The target is the archaeal regulatory protein ArsR.

Target sequence: MENASLDKIVRILTDNYAIKILAATNKEEKSAIQLSQELEVPIAACYRRLHMLEKAGLIDAYEKITPKGKKMRYYMSKIKRAHIKIEDNTLIVELLFSNGNKKKYNGKIVAG

Starting minibinder: HLSDKEINKYVRELKKELKSLKGSEEKKDAAKIFLNFLEDMQYIDGDFDLDKIARDFMRDNNKNPGEILKGLKIYQKVMKAFNQ

The predicted pose of the binder on its target:
Amino acid sequence: MENASLDKIVRILTDNYAIKILAATNKEEKSAIQLSQELEVPIAACYRRLHMLEKAGLIDAYEKITPKGKKMRYYMSKIKRAHIKIEDNTLIVELLFSNGNKKKYNGKIVAG
Amino acid sequence: HLSDKEINKYVRELKKELKSLKGSEEKKDAAKIFLNFLEDMQYIDGDFDLDKIARDFMRDNNKNPGEILKGLKIYQKVMKAFNQ
């Protein structure tokens, strides 16, 4: 249970596109199209990572209404700080969320 | 190519299909990702090369939504409309 959550969070935080998206949305909300263009991430890969991040609770999605009454989807990282540490044979991930909440994942590293 | 009304129609159809969609978590995720894409397209002012975007969507890395969704009727309908 804990190891499954650890594996998931580590996979996300070591994904190059996911990290770029989190960094780019840390202080400013952006649409998927903006992120794809600015970060040079293929559009489909961008949408896949945004969905993955949203499911994991690491990014918020907002629908904002334009002056013409249209809805547009924007994303903002929920993570203020993330630390990945290896101490002895233990992998530790610590997340500090923008709302002040903290989450910590640990697990023994099996060789590999 | 497609008007806002046409895209909105496809969004509604996809939402209906998603509510009753059976299958793997992967297929459900792919359908949701496609929905997010379509919703954005109906509200974005600007020129997009939709054919290129659709091709990229279908060719993205190991688990791209286009490959997973190929058999889904609404996806085929939308891509056919975009490619005319």
């Amino acid at each position: 249970m804990e190891n499954a959550s650890l594996d998931k969070i580590v996979r996300i935080l070591t994904d190059n596109y996911a990290i770029k998206i989190l960094a780019a949305t840390n202080k400013e909300e952006k649409s998927a199209i903006q992120l794809s263009q600015e970060l040079e991430v293929p559009i489909a890969a961008c949408y896949r990572r945004l969905h993955m991040l949203e499911k994991a609770g690491l990014i918020d999605a907002y629908e904002k209404i334009t002056p013409k009454g249209k809805k547009m989807r924007y994303y903002m990282s929920k993570i203020k700080r993330a630390h990945i540490k290896i101490e002895d044979n233990t992998l530790i991930v610590e997340l500090l969320f923008s709302n002040g909440n903290k989450k910590k994942y640990n697990g023994k590293i099996v060789a590999g | 190519h497609l008007s806002d009304k046409e895209i909105n129609k496809y969004v509604r159809e996809l939402k209906k299909e998603l509510k009753s969609l059976k299958g793997s978590e992967e297929k459900k995720d792919a359908a949701k990702i496609f929905l997010n894409f379509l919703e954005d397209m109906q509200y974005i002012d600007g020129d997009f090369d939709l054919d290129k975007i659709a091709r990229d969507f279908m060719r993205d890395n190991n688990k791209n939504p286009g490959e997973i969704l190929k058999g889904l009727k609404i996806y085929q309908k939308v891509m056919k409309a975009f490619n005319q």

All structures and binding effects here are computed rather than measured, so they may be mistaken.

## Variant 1: D40A

Q: Asp40, in the binder's second helix, lies against target Tyr47 and hydrogen-bonds to it. True or false: D40A is predicted to cost binding.

A: True, and heavily. The model finds no reliable placement for this variant, probably because alanine is too short for the contact and cannot make the bond.

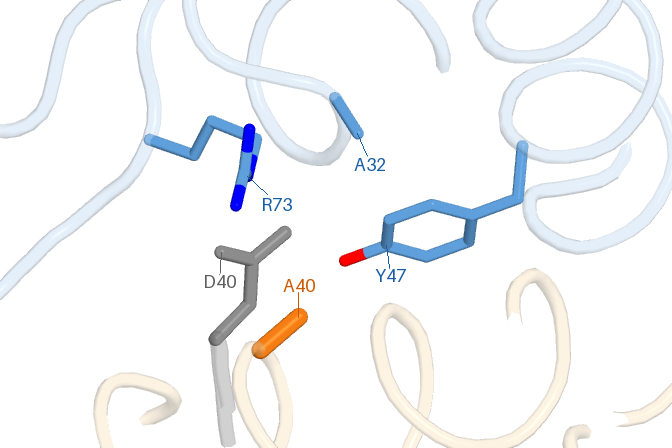
D40A near target Ala32, Tyr47 and Arg73, with the old side chain gray, the new one orange and target residues blue. Each close-up shows one of several predicted models, with close polar atoms joined by dashes; a bond that most other predictions lack is treated as absent in the text.

## Variant 2: F37Q

Q: Binder Phe37, in the same helix, also rests on target Tyr47. What is the expected outcome of F37Q?

A: Likely much impaired, with no dependable bound structure. Polar glutamine is presumably a poor substitute for a hydrophobic ring.

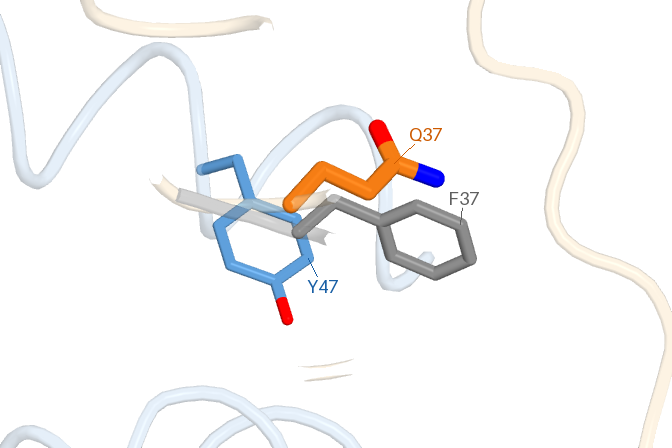
F37Q beside target Tyr47.

## Variant 3: E39N

Q: Binder Glu39, in helix 2, sits near the like charge of target Glu63. What happens to predicted binding with E39N?

A: It weakens. Asn39 only grazes target Glu63 and Arg73, and the binder shifts: helix 1 meets target Ile43 and Ala44, while binder Phe57 leaves Ala44 and binder Asp4 loses its salt bridge to target Lys70. Losing a long side chain may outweigh relieving the repulsion.

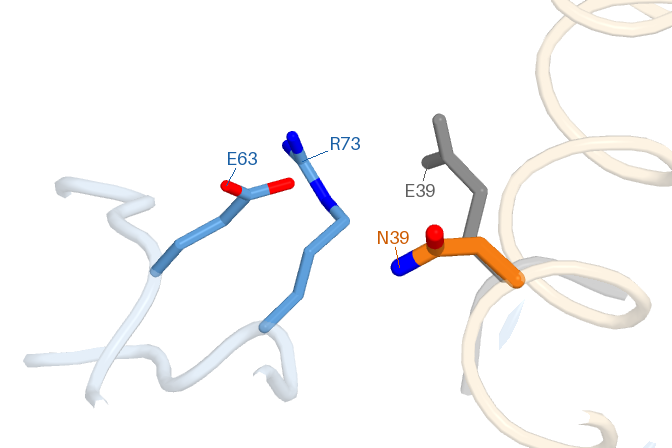
E39N with target Glu63 and Arg73.

## Variant 4: N64D

Q: Binder Asn64, in the loop after helix 3, has no lasting target contact. Which way does predicted affinity move with N64D?

A: Upward. Asp64 forms a salt bridge with target Arg48, a plausible source of the gain, although binder Tyr43 loses touch with target Lys70. N64D joins the running best.

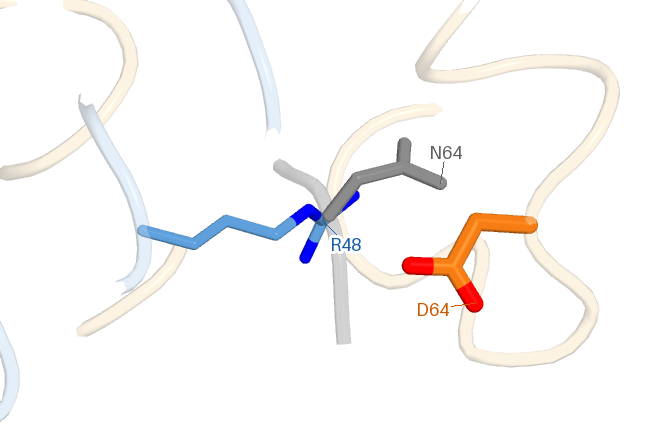
N64D near target Arg48, with the old binder laid onto the new pose.

## Variant 5: P65G

Q: Binder Pro65, next along the loop, makes no stable target contact. Which is predicted to bind more tightly, the P65G variant or the running best?

A: The variant, so P65G is kept. Gly65 just brushes target Arg48, and the Asp64 salt bridge disappears. The contacts do not explain the gain; perhaps glycine lets the loop relax.

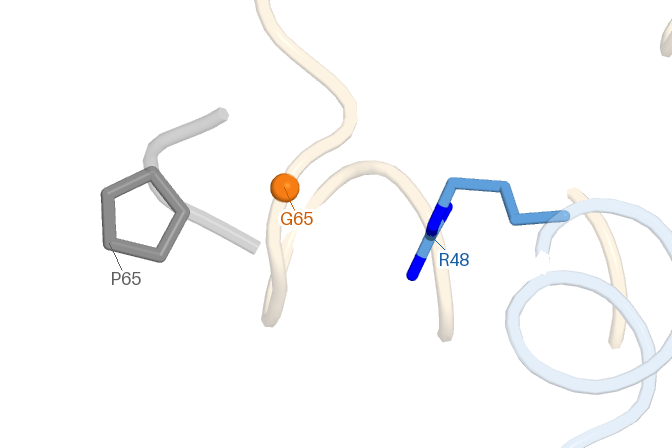
P65G near target Arg48, with the old binder laid onto the new pose.

## Variant 6: D40K and F57Y

Q: Binder Asp40 now pairs with target Arg73 as well as Tyr47. Binder Phe57, in helix 3, covers target Ile43, Ala44 and Tyr47. Is D40K with F57Y predicted to be favourable or unfavourable?

A: Strongly unfavourable, and no trustworthy complex emerges. Lysine may repel Arg73, and tyrosine adds a hydroxyl to a hydrophobic contact, but their effects cannot be separated.

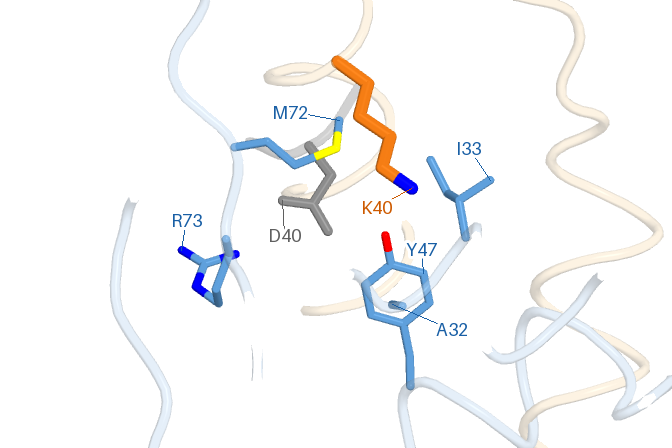
D40K laid onto the earlier design's pose, with target Ala32, Ile33, Tyr47, Met72 and Arg73.

## Variant 7: F37Q

Q: Binder Phe37 still touches target Tyr47. True or false: with the altered loop in place, F37Q is expected to cost binding.

A: True, by a wide margin. Gln37 reaches Tyr47, but binder Phe57 comes away from target Ile43, Ala44 and Tyr47, while binder Asp60 picks up target Ala45. This suggests that Phe37 helps position its neighbours.

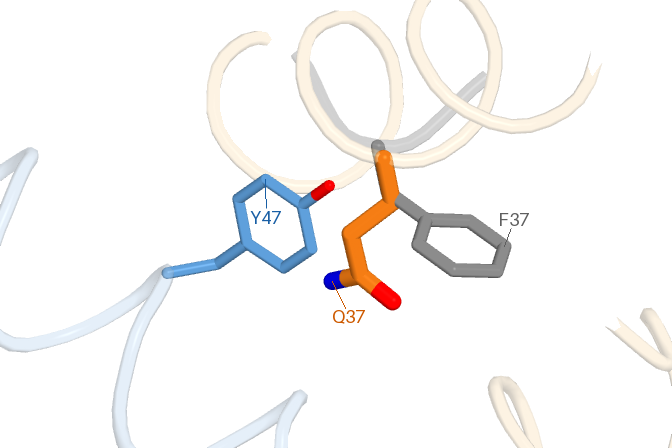
F37Q and target Tyr47.

## Variant 8: I33L

Q: Binder Ile33, in helix 2, nestles among target Tyr47, Arg48 and His51. How is I33L expected to fare against the running best?

A: Likely impaired. Leucine touches the same residues, and binder Glu25 and Asp64 reach target Lys55 and Arg49, respectively. However, binder Asp60 loses a hydrogen bond to the backbone of target Ala44. Isoleucine's branching may simply fit better.

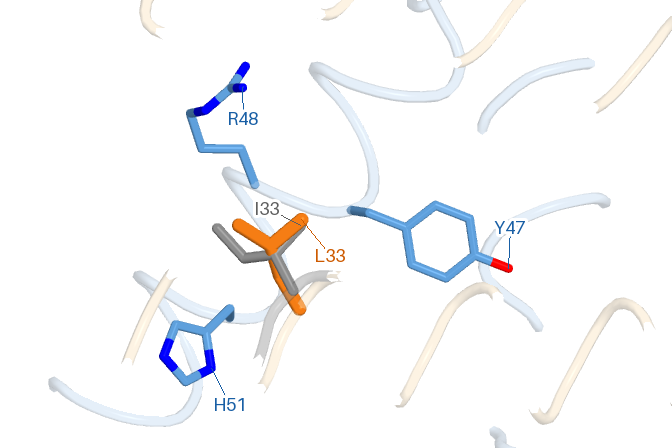
I33L among target Tyr47, Arg48 and His51.

## Variant 9: G65H

Q: Gly65, in the binder's loop, lightly touches target Arg48. What happens to modelled binding if we go with G65H?

A: It gets much weaker. His65 finds no lasting partner, and binder Asp60 slips off target Pro42. As glycine also outperforms proline, the loop may need flexibility or little bulk here.

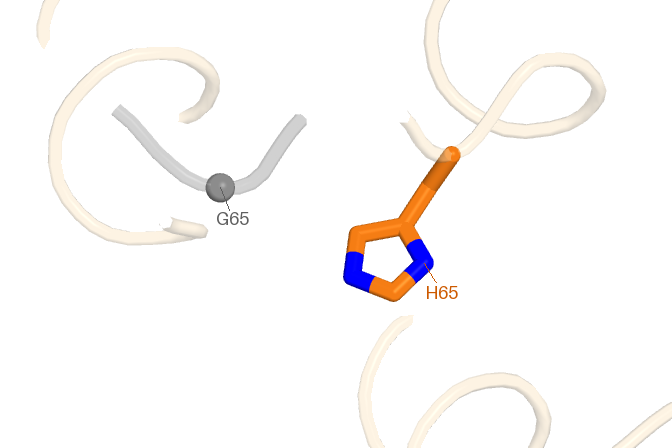
G65H, with the old binder laid onto the new pose and no target residue close enough to draw.

## Variant 10: A54F and N61F

Q: In binder helix 3, Ala54 has no regular target contact and Asn61 hydrogen-bonds to target Arg48. Where does predicted affinity go with A54F and N61F together?

A: Upward, and both are carried forward. Phe54 has no regular contact either, and Phe61 only skims target Ala44 and Arg48. Binder Ile44 gains target Met72 and the bridge from Asp64 to Arg48 returns, while binder Asp60 leaves target Pro42 and Ala44. The rings may reseat the binder, but neither can be credited alone.

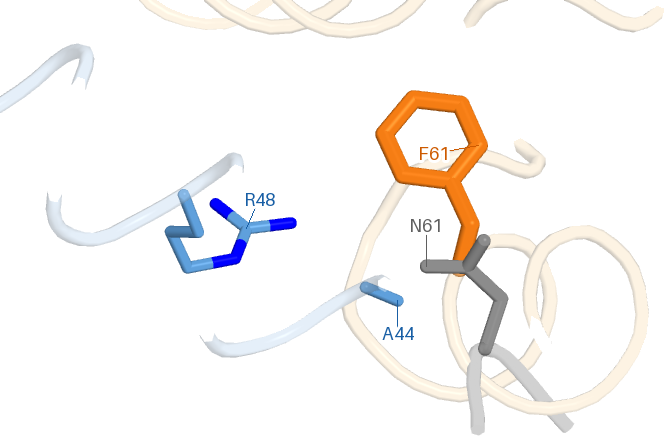
N61F with target Ala44 and Arg48.

## Variant 11: D40R and D64Y

Q: Binder Asp40 hydrogen-bonds to target Tyr47 and touches Met72, while binder Asp64 pairs with target Arg48. Which should bind more tightly in the model, the D40R and D64Y variant or the running best?

A: The running best, by far; the variant cannot be placed with confidence. Removing both acids and bringing an arginine near target Arg73 probably clashes with this basic surface, though each substitution's share is unknown.

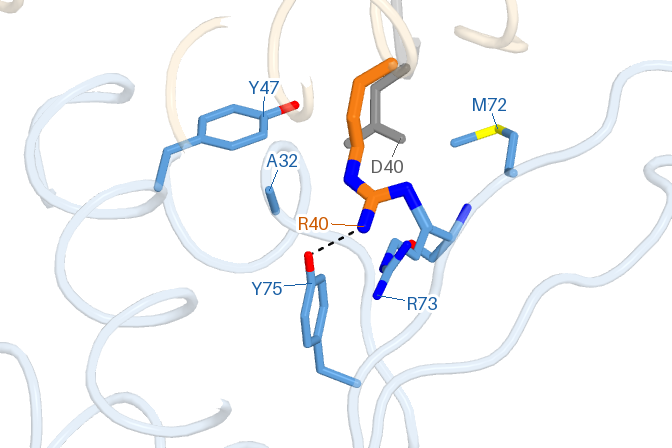
D40R with target Ala32, Tyr47, Met72, Arg73 and Tyr75.

## Variant 12: F37M and F57K

Q: Binder Phe37 and Phe57 both meet target Tyr47, and Phe57 also covers Ile43 and Ala44. Is F37M with F57K expected to help or harm binding?

A: It harms it greatly. Met37 keeps Tyr47, but Lys57 retains only Ile43. Binder Asp4, Gln42 and Tyr43 gain contacts at target Lys70 or Met72, while binder Ile44 loses Met72. These apparently cannot make up for replacing both rings.

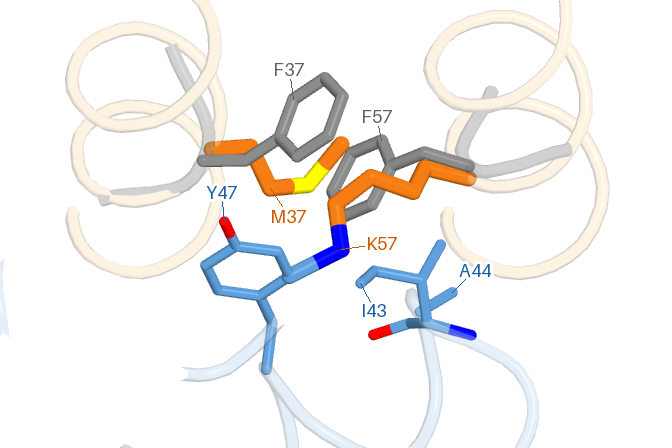
F57K and F37M with target Ile43, Ala44 and Tyr47.

## Variant 13: E39Y

Q: Binder Glu39, still near target Glu63, now forms a salt bridge with target Arg73. True or false: E39Y is predicted to lose binding.

A: False; binding is about the same, and the running best stands. Tyr39 hydrogen-bonds to Glu63 and lies along it, Met72 and Arg73, plausibly offsetting the lost bridge. Given the asparagine result, reach may matter more than charge.

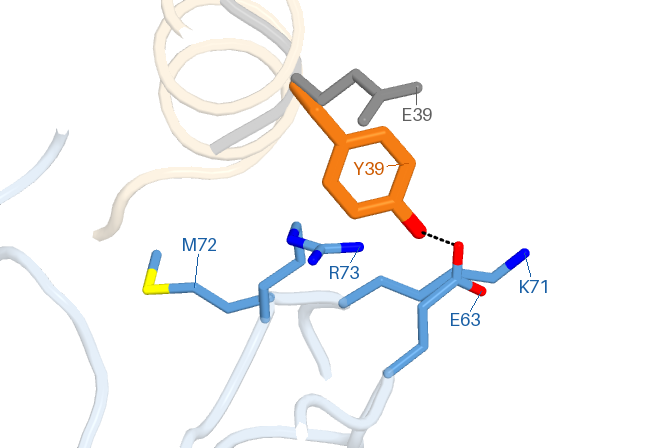
E39Y with target Glu63, Lys71, Met72 and Arg73.

## Variant 14: F57M

Q: Binder Phe57 spans target Ile43, Ala44 and Tyr47. What outcome is expected for F57M alone?

A: Likely impaired. Methionine reaches the same residues, but a flexible chain probably fills this hydrophobic patch less well than a flat ring.

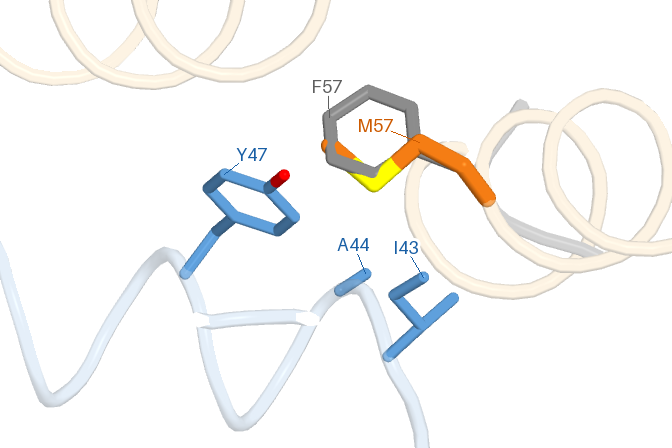
F57M against target Ile43, Ala44 and Tyr47.

## Variant 15: D29V

Q: Binder Asp29, early in helix 2, rests on target His51, hydrogen-bonds to it and pairs with target Lys55. What does D29V do to predicted binding?

A: It weakens it. Valine hardly reaches His51, and binder Glu25 also loses its salt bridge to Lys55. This polar edge seems to need a side chain that valine's hydrocarbon cannot mimic.

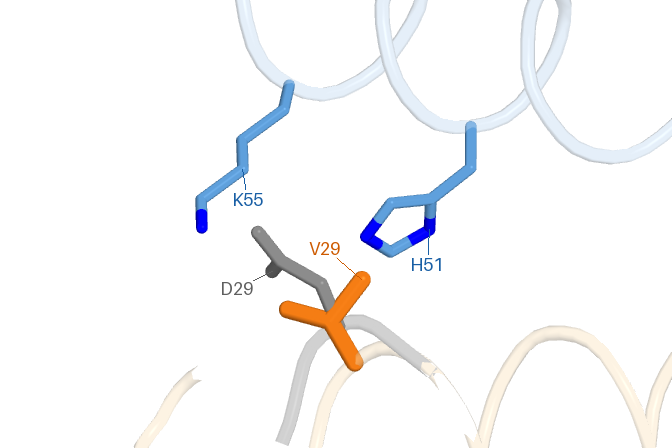
D29V with target His51 and Lys55.

## Variant 16: D64Q

Q: In the binder's loop, Asp64 forms a salt bridge with target Arg48. Which way does computed affinity move with D64Q?

A: It stays roughly put, and Asp64 is retained. Gln64 merely brushes Arg48, and binder Ile44 loses target Met72. Despite the earlier gain from N64D, the bridge appears dispensable in this design.

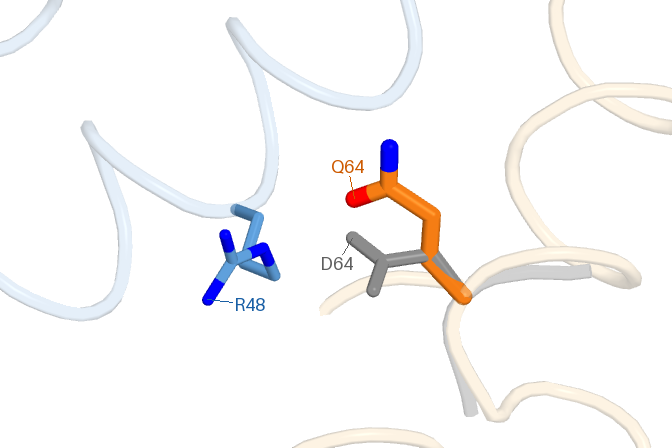
D64Q near target Arg48.

## Variant 17: N36M

Q: Binder Asn36, in helix 2, leans on target Tyr47 and hydrogen-bonds to target Arg73. Which is predicted to bind more tightly, the N36M variant or the running best?

A: Neither; they look equivalent, so Asn36 stays. Methionine touches target Tyr47, Leu50 and His51, apparently trading the hydrogen bond for nonpolar contact of similar worth.

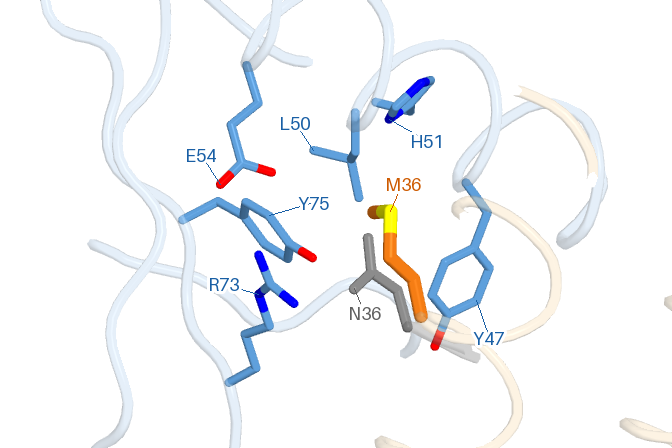
N36M with target Tyr47, Leu50, His51, Glu54, Arg73 and Tyr75.

## Variant 18: F37Y

Q: Binder Phe37 sits against target Tyr47. Is F37Y predicted to be favourable or unfavourable?

A: Very unfavourable. Tyr37 still meets Tyr47, so the contacts offer no explanation. The snug, nonpolar setting that glutamine seems to disturb may not accept a hydroxyl either.

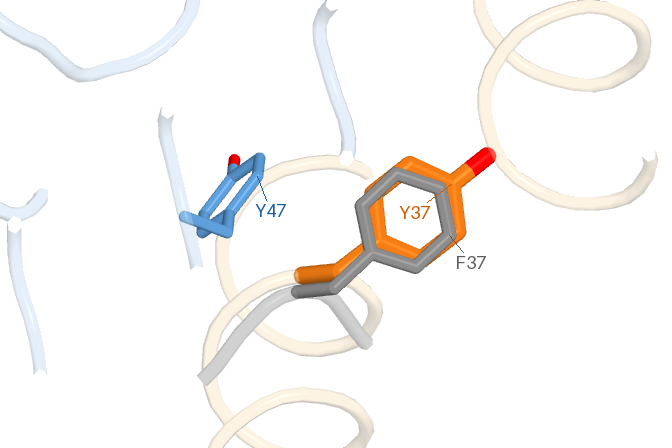
F37Y against target Tyr47.

## What this target wants

The best design overall carries A54F, N61F, N64D and P65G. It is predicted to bind far better than the start, with a confidently modelled interface.

Final sequence: HLSDKEINKYVRELKKELKSLKGSEEKKDAAKIFLNFLEDMQYIDGDFDLDKIFRDFMRDFNKDGGEILKGLKIYQKVMKAFNQ

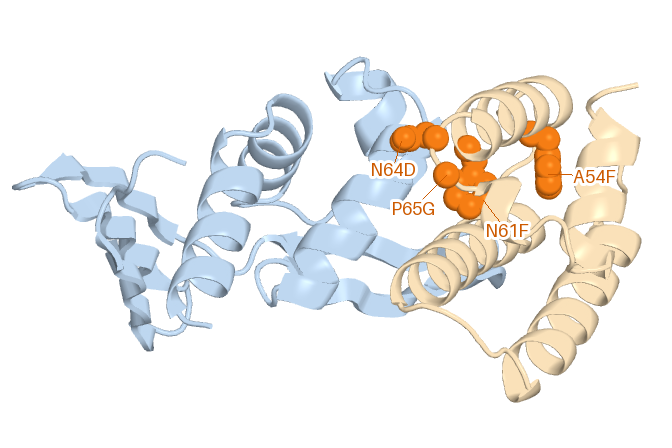
The final complex, with the target pale blue, the binder pale orange and side chains that differ from the start as orange spheres.

The predictions favour a close fit around target Tyr47: phenylalanine at binder position 37, isoleucine at 33, aspartate at 40, and phenylalanine at 57, which also covers target Ile43 and Ala44. At the edge, they favour Asp29 facing target His51 and Lys55.

They also favour glycine at binder position 65 and the phenylalanines at 54 and 61, tested only as a pair. There is latitude at 36 (asparagine or methionine), 39 (glutamate or tyrosine) and 64 (aspartate or glutamine).

The predictions argue against polar groups at 37, valine at 29, asparagine at 39, histidine at 65 and removing the acid at 40. Even mild swaps such as I33L and F57M lower predicted binding, so touching the same target residues does not guarantee an equally good fit.